Side-chain edits to a minibinder against a heme-binding protein

The target is a heme-binding protein, or possibly one domain of it, with this sequence: MKSKYYLTQADAEFLMEEAQKYAIEHNFKVSIAIVDETSSLLLMKRLDGASPLSSHLCLEKAKCSSISGRPSKFYEELLQSGRLGFLSMPSAQGMLEGGKPIIYDGQILGAIGVSGVQSFEDAEIAQHAIDTFLKKQNS

The starting design is a helical minibinder of 69 residues: SNPFADALERAAQARDLDAMDRLFEENREDYDPDELQLRPLDPKNPDDQKLAAAYFVYNVLRRQKAAAQ

Computed backbone of the complex, before any changes:
């Protein structure tokens, strides 16, 4: 029998704080969502100035990454290649750059999704939070 | 061309989870589902596109089955 890692509520707060700090430092007005390995919402924040649509999209990007274990950009590129059948999938609206999976010790723990600025900036916020979180776990 | 990717894509299109499970079992040496989830795939490679697309459906179907039990 193997043990499994999972994201705690405290882990979600740490990830959110790091993402929010990065966004504020760069004056990025975004929404941020963190989901677990079942794509269930753990924590979400819409920063002041972020559009209402960004709150929907950050969640969908996070779900896409949690389901797939891949950056949501991967599926954006699949849609761009003409694989439009993916529009029928759960969280198809999140097949846009800005979602990143949280992977530790070969296990998908969940994902973080960001929306509100340029898509590569959304992804930078997500990746910063993940990198900081994983660095803490490995030290 | 990749016969496993082609077969997995057909099973995914049919939403046939049992067929997908059999395909993984029959091809376990090269296609372990846990390893495939972490395997680098190129979104511009047609065989990798098929694998990624089918695997997304597989994860959706597996999650639905687990939730029903």
């Amino acid at each position: 029998m193997k043990s499994k890692y999972y994201l705690t509520q405290a882990d979600a707060e740490f990830l959110m704080e790091e993402a929010q700090k990065y966004a504020i430092e760069h004056n990025f007005k975004v929404s941020i969502a963190i989901v677990d390995e079942t794509s269930s919402l753990l924590l979400m924040k819409r920063l002041d100035g972020a559009s209402p649509l960004s709150s929907h999209l950050c969640l969908e990007k996070a779900k896409c990454s949690s389901i797939s274990g891949r950056p949501s950009k991967f599926y954006e590129e699949l849609l761009q290649s003409g694989r439009l059948g993916f529009l029928s999938m759960p969280s198809a609206q999140g097949m846009l750059e800005g979602g990143k999976p949280i992977i530790y010790d070969g296990q998908i723990l969940g994902a973080i999704g960001v929306s509100g600025v340029q898509s590569f900036e959304d992804a930078e916020i997500a990746q910063h939070a993940i990198d900081t979180f994983l660095k803490k776990q490995n030290s | 061309s990749n016969p496993f990717a082609d077969a997995l894509e057909r099973a995914a299109q049919a939403r046939d989870l049992d067929a997908m499970d059999r395909l993984f079992e029959e091809n376990r040496e090269d296609y372990d589902p846990d390893e495939l989830q972490l395997r680098p795939l190129d979104p511009k490679n047609p065989d990798d596109q098929k694998l990624a697309a089918a695997y997304f459906v597989y994860n959706v179907l597996r999650r639905q089955k687990a939730a029903a039990q």

The site spans target helices bearing I67, F74, Y75, L78 and F86, loops bearing S39, R70, R83 and M89, and strand residues I103 and I108. The binder meets it mainly with helix 3, helix 4 and the loop between them. All structures and changes in binding described here are computed, and none is measured. Each trial edits the best design so far, called the parent.

Trial 1 changes R to K at position 15, a binder loop residue that grazes target S88 and M89. With this edit, the binder is predicted to bind much as before. K15 has no steady target contact, while binder R63 picks up packing against target T38. The glancing contact at 15 seems to matter little, and the parent is kept.

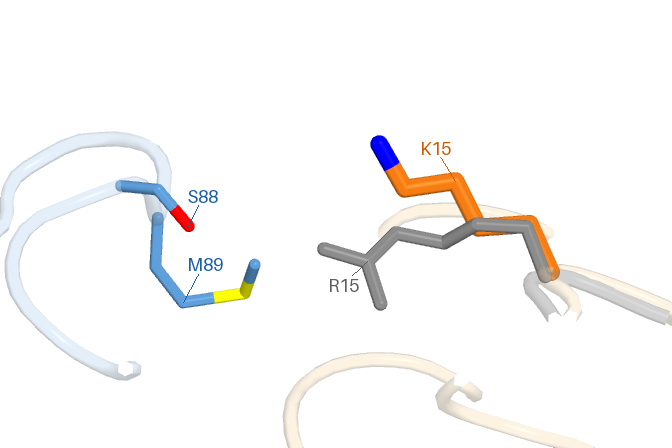
R to K at position 15 near target S88 and M89, with the old side chain gray, the new one orange and target residues blue. Here and below, any dashes link polar atoms that lie close in one sampled model; the text follows the consensus of the predictions, so the two can differ.

Trial 2 changes F to R at position 56 in helix 4, where the ring rests against target I67, S68, Y75, F86, M89 and M95. Swap in arginine and the design ends up a weaker predicted binder, with no reliable placement on the target. A charged, flexible side chain is probably a poor substitute for a ring in such nonpolar surroundings. F56 stays.

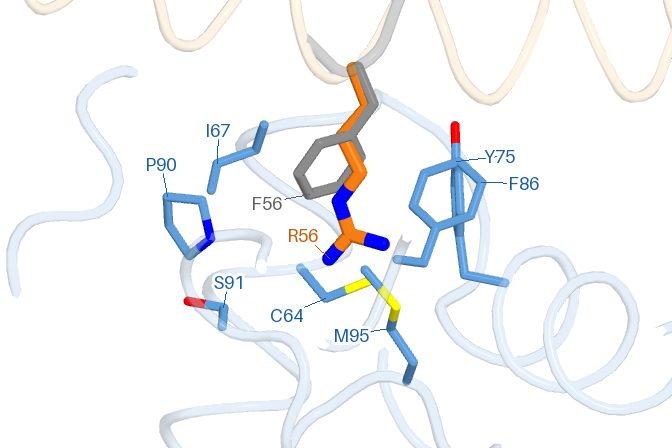
F to R at position 56, overlaid on the parent's pose, with target I67, Y75, F86 and M95 among the residues drawn.

Trial 3 changes E to D at position 9, P to I at position 43 and A to G at position 52. In helix 1, E9 forms a salt bridge with target R83. Loop residue P43 lies against target F74 and E77, and A52 in helix 4 touches target F74 and hydrogen-bonds to Y75 through backbone. The prediction is a better binder. D9 keeps the salt bridge, I43 extends to target L78, and G52 keeps the hydrogen bond but loses the F74 packing. Binder R63 gains target T38, and binder Q49 leaves target R83. Wider nonpolar coverage by isoleucine may help, although no edit is tested alone. All three are carried forward.

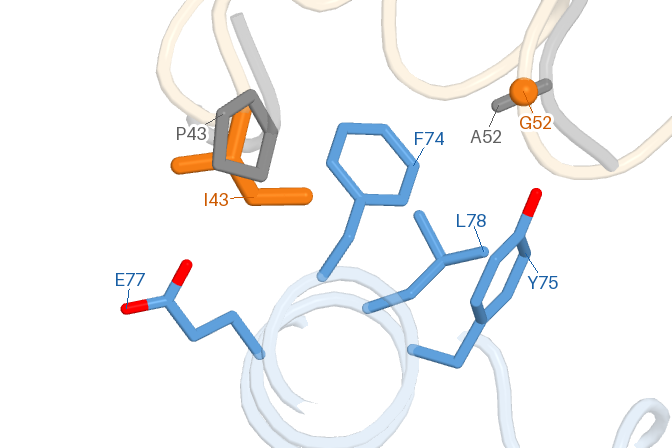
P to I at position 43 and A to G at position 52, with target F74, Y75, E77 and L78.

Trial 4 changes L to M at position 38 and Y to R at position 55. L38 in helix 3 sits on target I103 and G106, and Y55 in helix 4 brushes target S68. The pair appears to impair predicted binding severely, leaving the binder's position uncertain. Methionine may fit the nonpolar patch less snugly, or the new arginine may be repelled by target R70. Neither edit is retained.

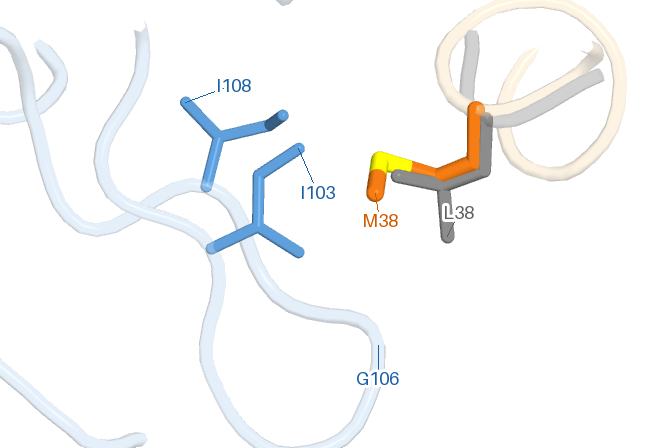
L to M at position 38, overlaid on the parent's pose, with target I103, G106 and I108.

Trial 5 changes L to K at position 36 and N to H at position 59. L36 in helix 3 makes a backbone hydrogen bond with target R70, and N59 in helix 4 bonds to the backbone of target I67. Binding is computed to be greatly weakened relative to the parent, and no dependable complex emerges. Lysine brings positive charge near R70, and histidine may not reproduce the amide's bonding geometry. Either could be responsible, and both are dropped.

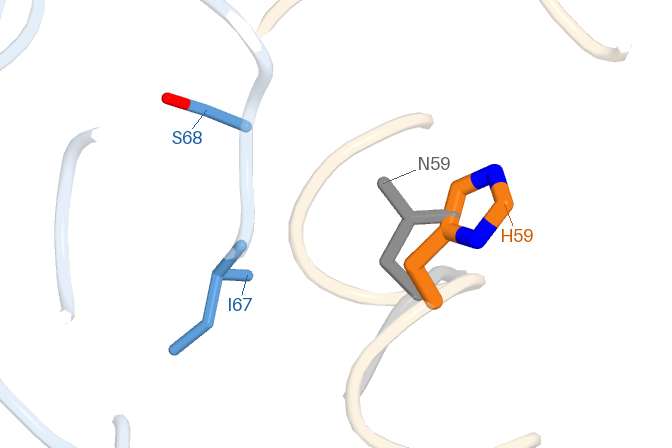
N to H at position 59, overlaid on the parent's pose, with target I67 and S68.

Trial 6 changes I to L at position 43 and A to Y at position 53. I43 covers target F74, E77 and L78, while A53 in helix 4 nestles against target R83 and F86. So edited, the binder is expected to bind less readily. Both new residues touch the same partners as the old ones, so the contacts do not explain the decline, though tyrosine may be too bulky for an alanine's space. The parent stands.

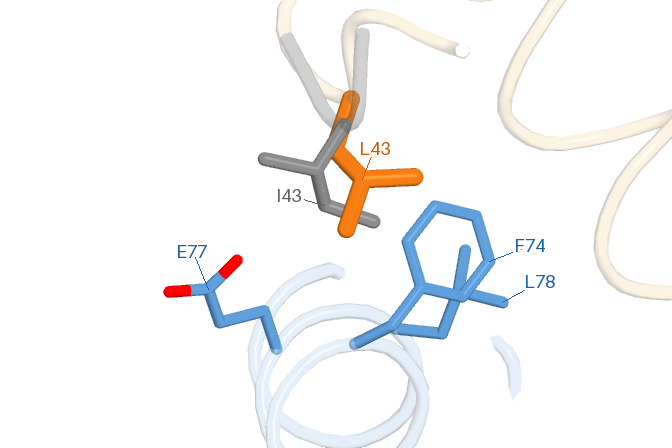
I to L at position 43, with target F74, E77 and L78.

Trial 7 changes R to K at position 22, a helix 2 residue with no lasting target contact. Put lysine here and the modelled design binds about like the parent. K22 also stays clear of the target and preserves the charge, which likely accounts for the indifference. The edit is not taken up.

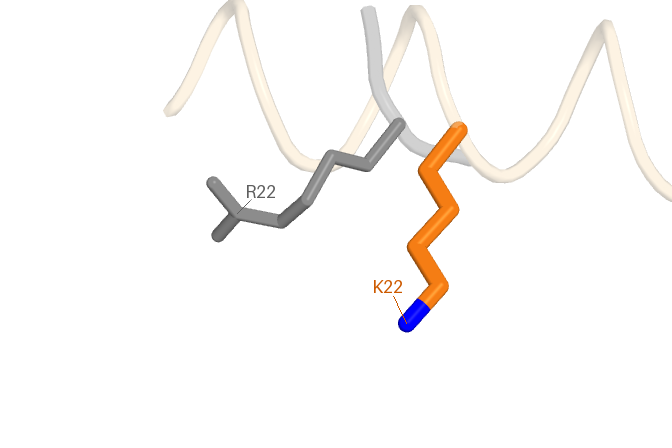
R to K at position 22, with no target residue close enough to draw.

Trial 8 changes R to K at position 63 in helix 4. This arginine hydrogen-bonds to target S39 and the backbone of target E37 and S66, and leans on T38 and I67. The prediction is a far worse binder that cannot be placed with confidence. Charge alone seems insufficient: arginine's flat guanidinium group donates hydrogen bonds across a span that lysine's amine cannot cover. R63 stays.

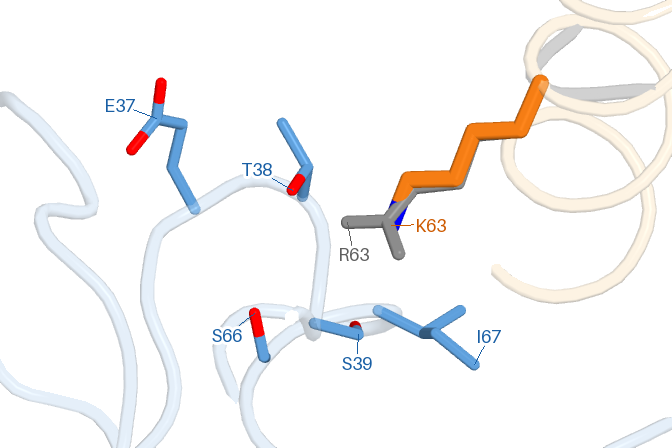
R to K at position 63, overlaid on the parent's pose, with target E37, T38, S39, S66 and I67.

Trial 9 changes L to W at position 36 and L to E at position 41. L36 has its backbone bond with target R70, and loop residue L41 lies across target R70 and F74. These edits appear to impair binding badly in the model, and the binding mode is unresolved. Tryptophan may crowd the neighboring target surface, while glutamate could pair with R70 but would replace nonpolar cover on F74 with a charge. Both leucines remain.

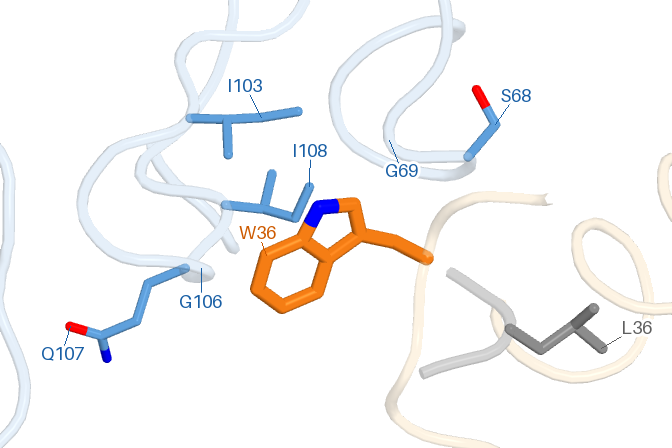
L to W at position 36, overlaid on the parent's pose, with target S68, G69, I103 and I108 among the residues drawn.

Trial 10 changes Q to D at position 37, R to E at position 39 and G to W at position 52. Q37 in helix 3 contacts target I108, loop residue R39 makes a backbone hydrogen bond with target R70, and G52 makes one with target Y75. Predicted binding is much weaker than the parent's, with no trustworthy arrangement of the chains. Tryptophan could obstruct the close approach at 52, but the added acids may also contribute. The set is discarded.

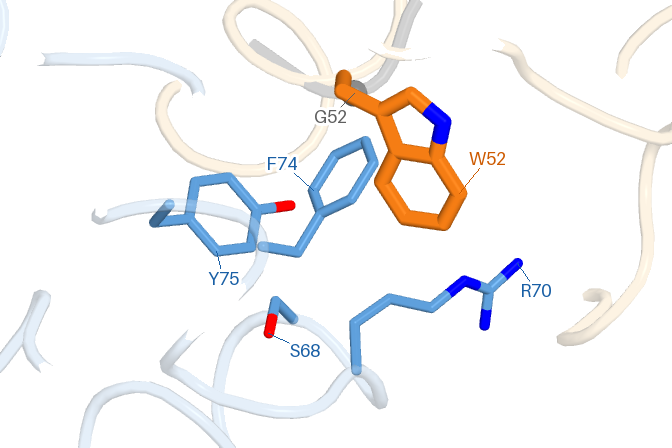
G to W at position 52, with target S68, R70, F74 and Y75.

Trial 11 changes L to Q at position 38, A to M at position 53 and V to L at position 60. L38 rests on target I103 and G106, A53 on target R83 and F86, and V60 in helix 4 on target M89 and P90. The binder is now predicted to bind far less readily, and its placement is doubtful. A polar amide on a nonpolar patch and extra bulk along helix 4 are both plausible causes. None of these edits is kept.

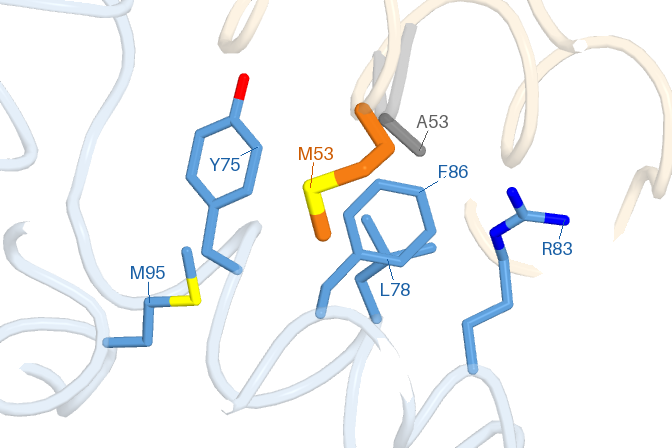
A to M at position 53, with target Y75, L78, R83, F86 and M95.

Trial 12 changes Q to E at position 64, late in helix 4 and without steady target contact. Swap in glutamate and the design ends up a stronger predicted binder. E64 makes no steady contact either, and binder V57 and V60 lose their packing on target M89, so the contacts do not explain the gain. An effect on charge balance or helix stability is possible. This design becomes the parent.

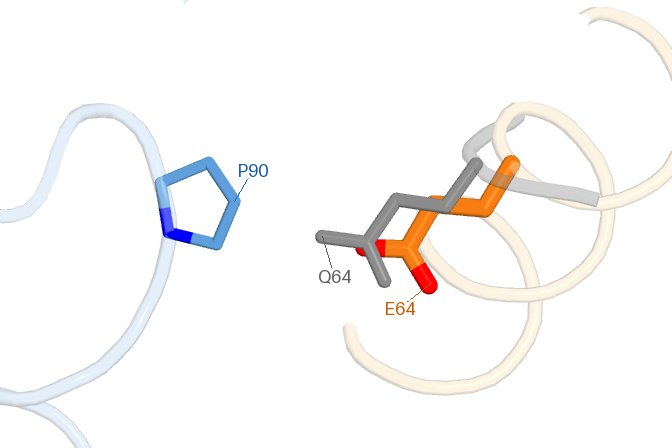
Q to E at position 64, with target P90.

Trial 13 changes A to Y at position 53 on its own, where alanine meets target R83 and F86. The computed result is a much worse binder with no settled position on the target. This isolates tyrosine as unfavorable in the current parent. With the declines in trials 6 and 11, it suggests that large side chains fit poorly here, even if tyrosine can sometimes reach the same partners. A53 stays.

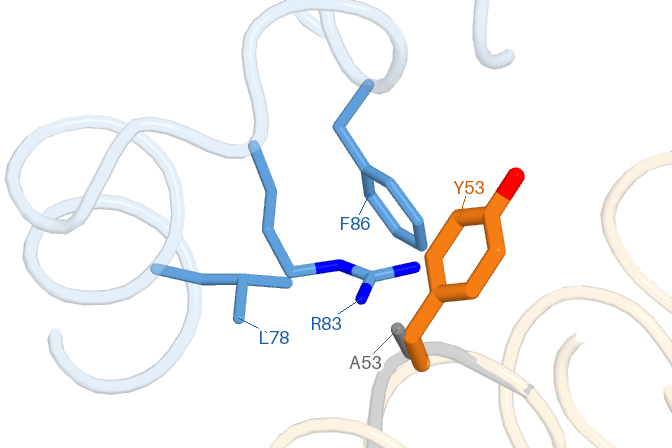
A to Y at position 53, overlaid on the parent's pose, with target L78, R83 and F86.

Trial 14 changes F to I at position 56, within the pocket lined by target I67, S68, Y75, F86, M89 and M95. The edit appears to impair predicted binding sharply, and no convincing complex forms. Isoleucine is nonpolar but shorter and branched. Since arginine also scores below phenylalanine, the pocket probably depends on the ring's size and flat shape as well as its hydrophobicity. The parent is unchanged.

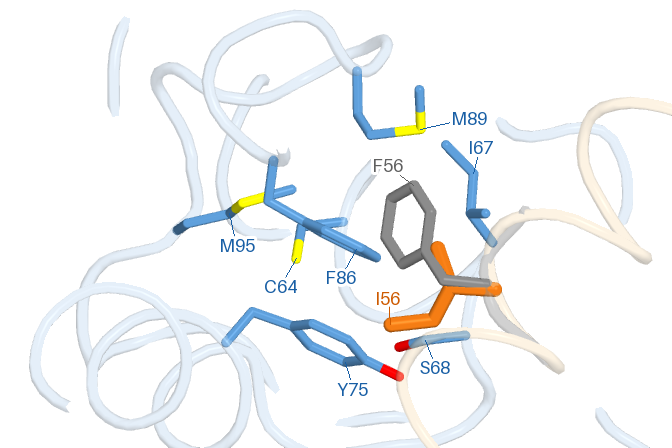
F to I at position 56, overlaid on the parent's pose, with target I67, Y75, F86, M89 and M95 among the residues drawn.

Trial 15 changes Q to E at position 13 and Y to L at position 55. Q13 in helix 1 just reaches target R83, and Y55 skims target S68. Predicted binding is greatly improved relative to the parent. E13 joins binder D9 in salt bridging to R83, and L55 lightly touches target R70. Binder Q37 trades packing on target I108 for a backbone hydrogen bond with R70, and binder A53 gains target L78. The new charge pair is an appealing explanation, but its effect cannot be separated from the leucine's. Both edits are carried forward.

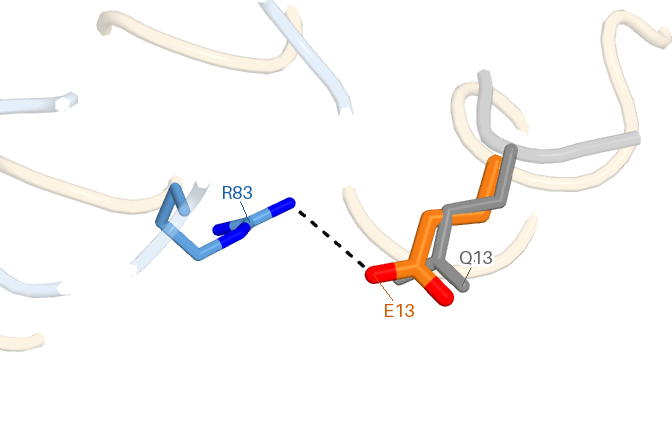
Q to E at position 13, with target R83.

Trial 16 changes R to I at position 15, Q to D at position 37 and N to Y at position 59. R15 grazes target S88 and M89, Q37 has its backbone bond with target R70, and N59 bonds to the backbone of target I67. With these edits, the binder is expected to bind far less readily and has no reliable pose. A bulky ring at 59 could disrupt the hydrogen bond, as histidine might in trial 5, but aspartate at 37 also featured in the decline of trial 10. The cause is unresolved, and the parent stands.

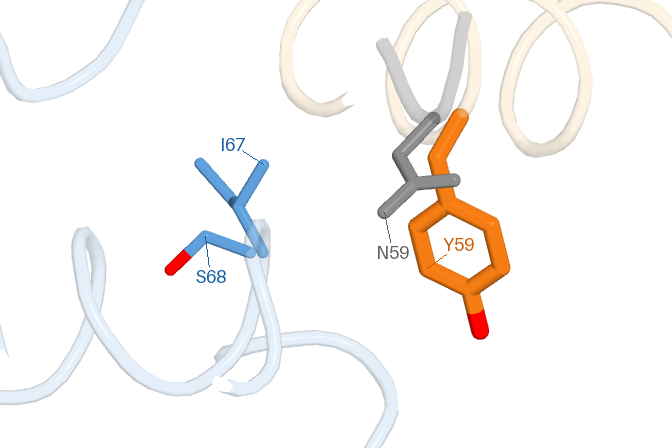
N to Y at position 59, overlaid on the parent's pose, with target I67 and S68.

The best design is that of trial 15, carrying D9, E13, I43, G52, L55 and E64. It has a confidently modelled interface and is predicted to bind far better than the start. Its sequence is: SNPFADALDRAAEARDLDAMDRLFEENREDYDPDELQLRPLDIKNPDDQKLGAALFVYNVLRREKAAAQ

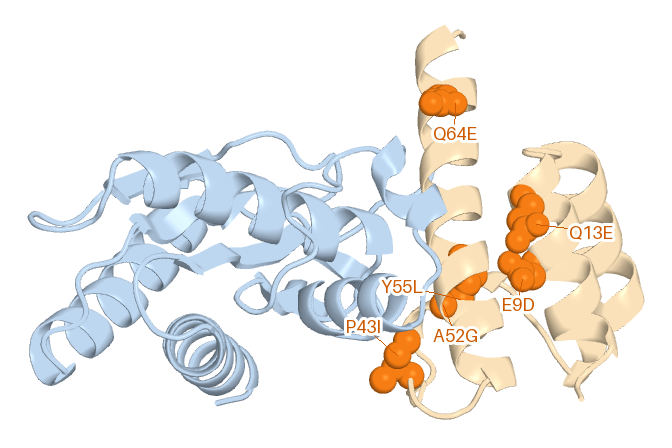
The final complex, with the target pale blue, the binder pale orange and side chains that differ from the start as orange spheres.

Against this target, the predictions most clearly favor three features of binder helix 4: phenylalanine at 56 in the nonpolar pocket, arginine at 63 bonding to target S39 and nearby backbone, and a small residue at 53 beside target L78 and F86. Arginine or isoleucine at 56, lysine at 63 and tyrosine at 53 are each disfavored alone. Glutamate at 64 is favored for reasons the contacts leave unclear.

On the weaker evidence of combined edits, the predictions also favor acids at binder positions 9 and 13 facing target R83, isoleucine at 43 over target F74 and L78, glycine at 52, leucine at 55, asparagine at 59 and valine at 60. They support keeping the binder stretch from 36 to 41, whose backbone engages target R70 while L38 covers target I103 and I108 and L41 covers F74. Added bulk at the close contacts of helix 4, and polar or charged replacements for those leucines, are best avoided.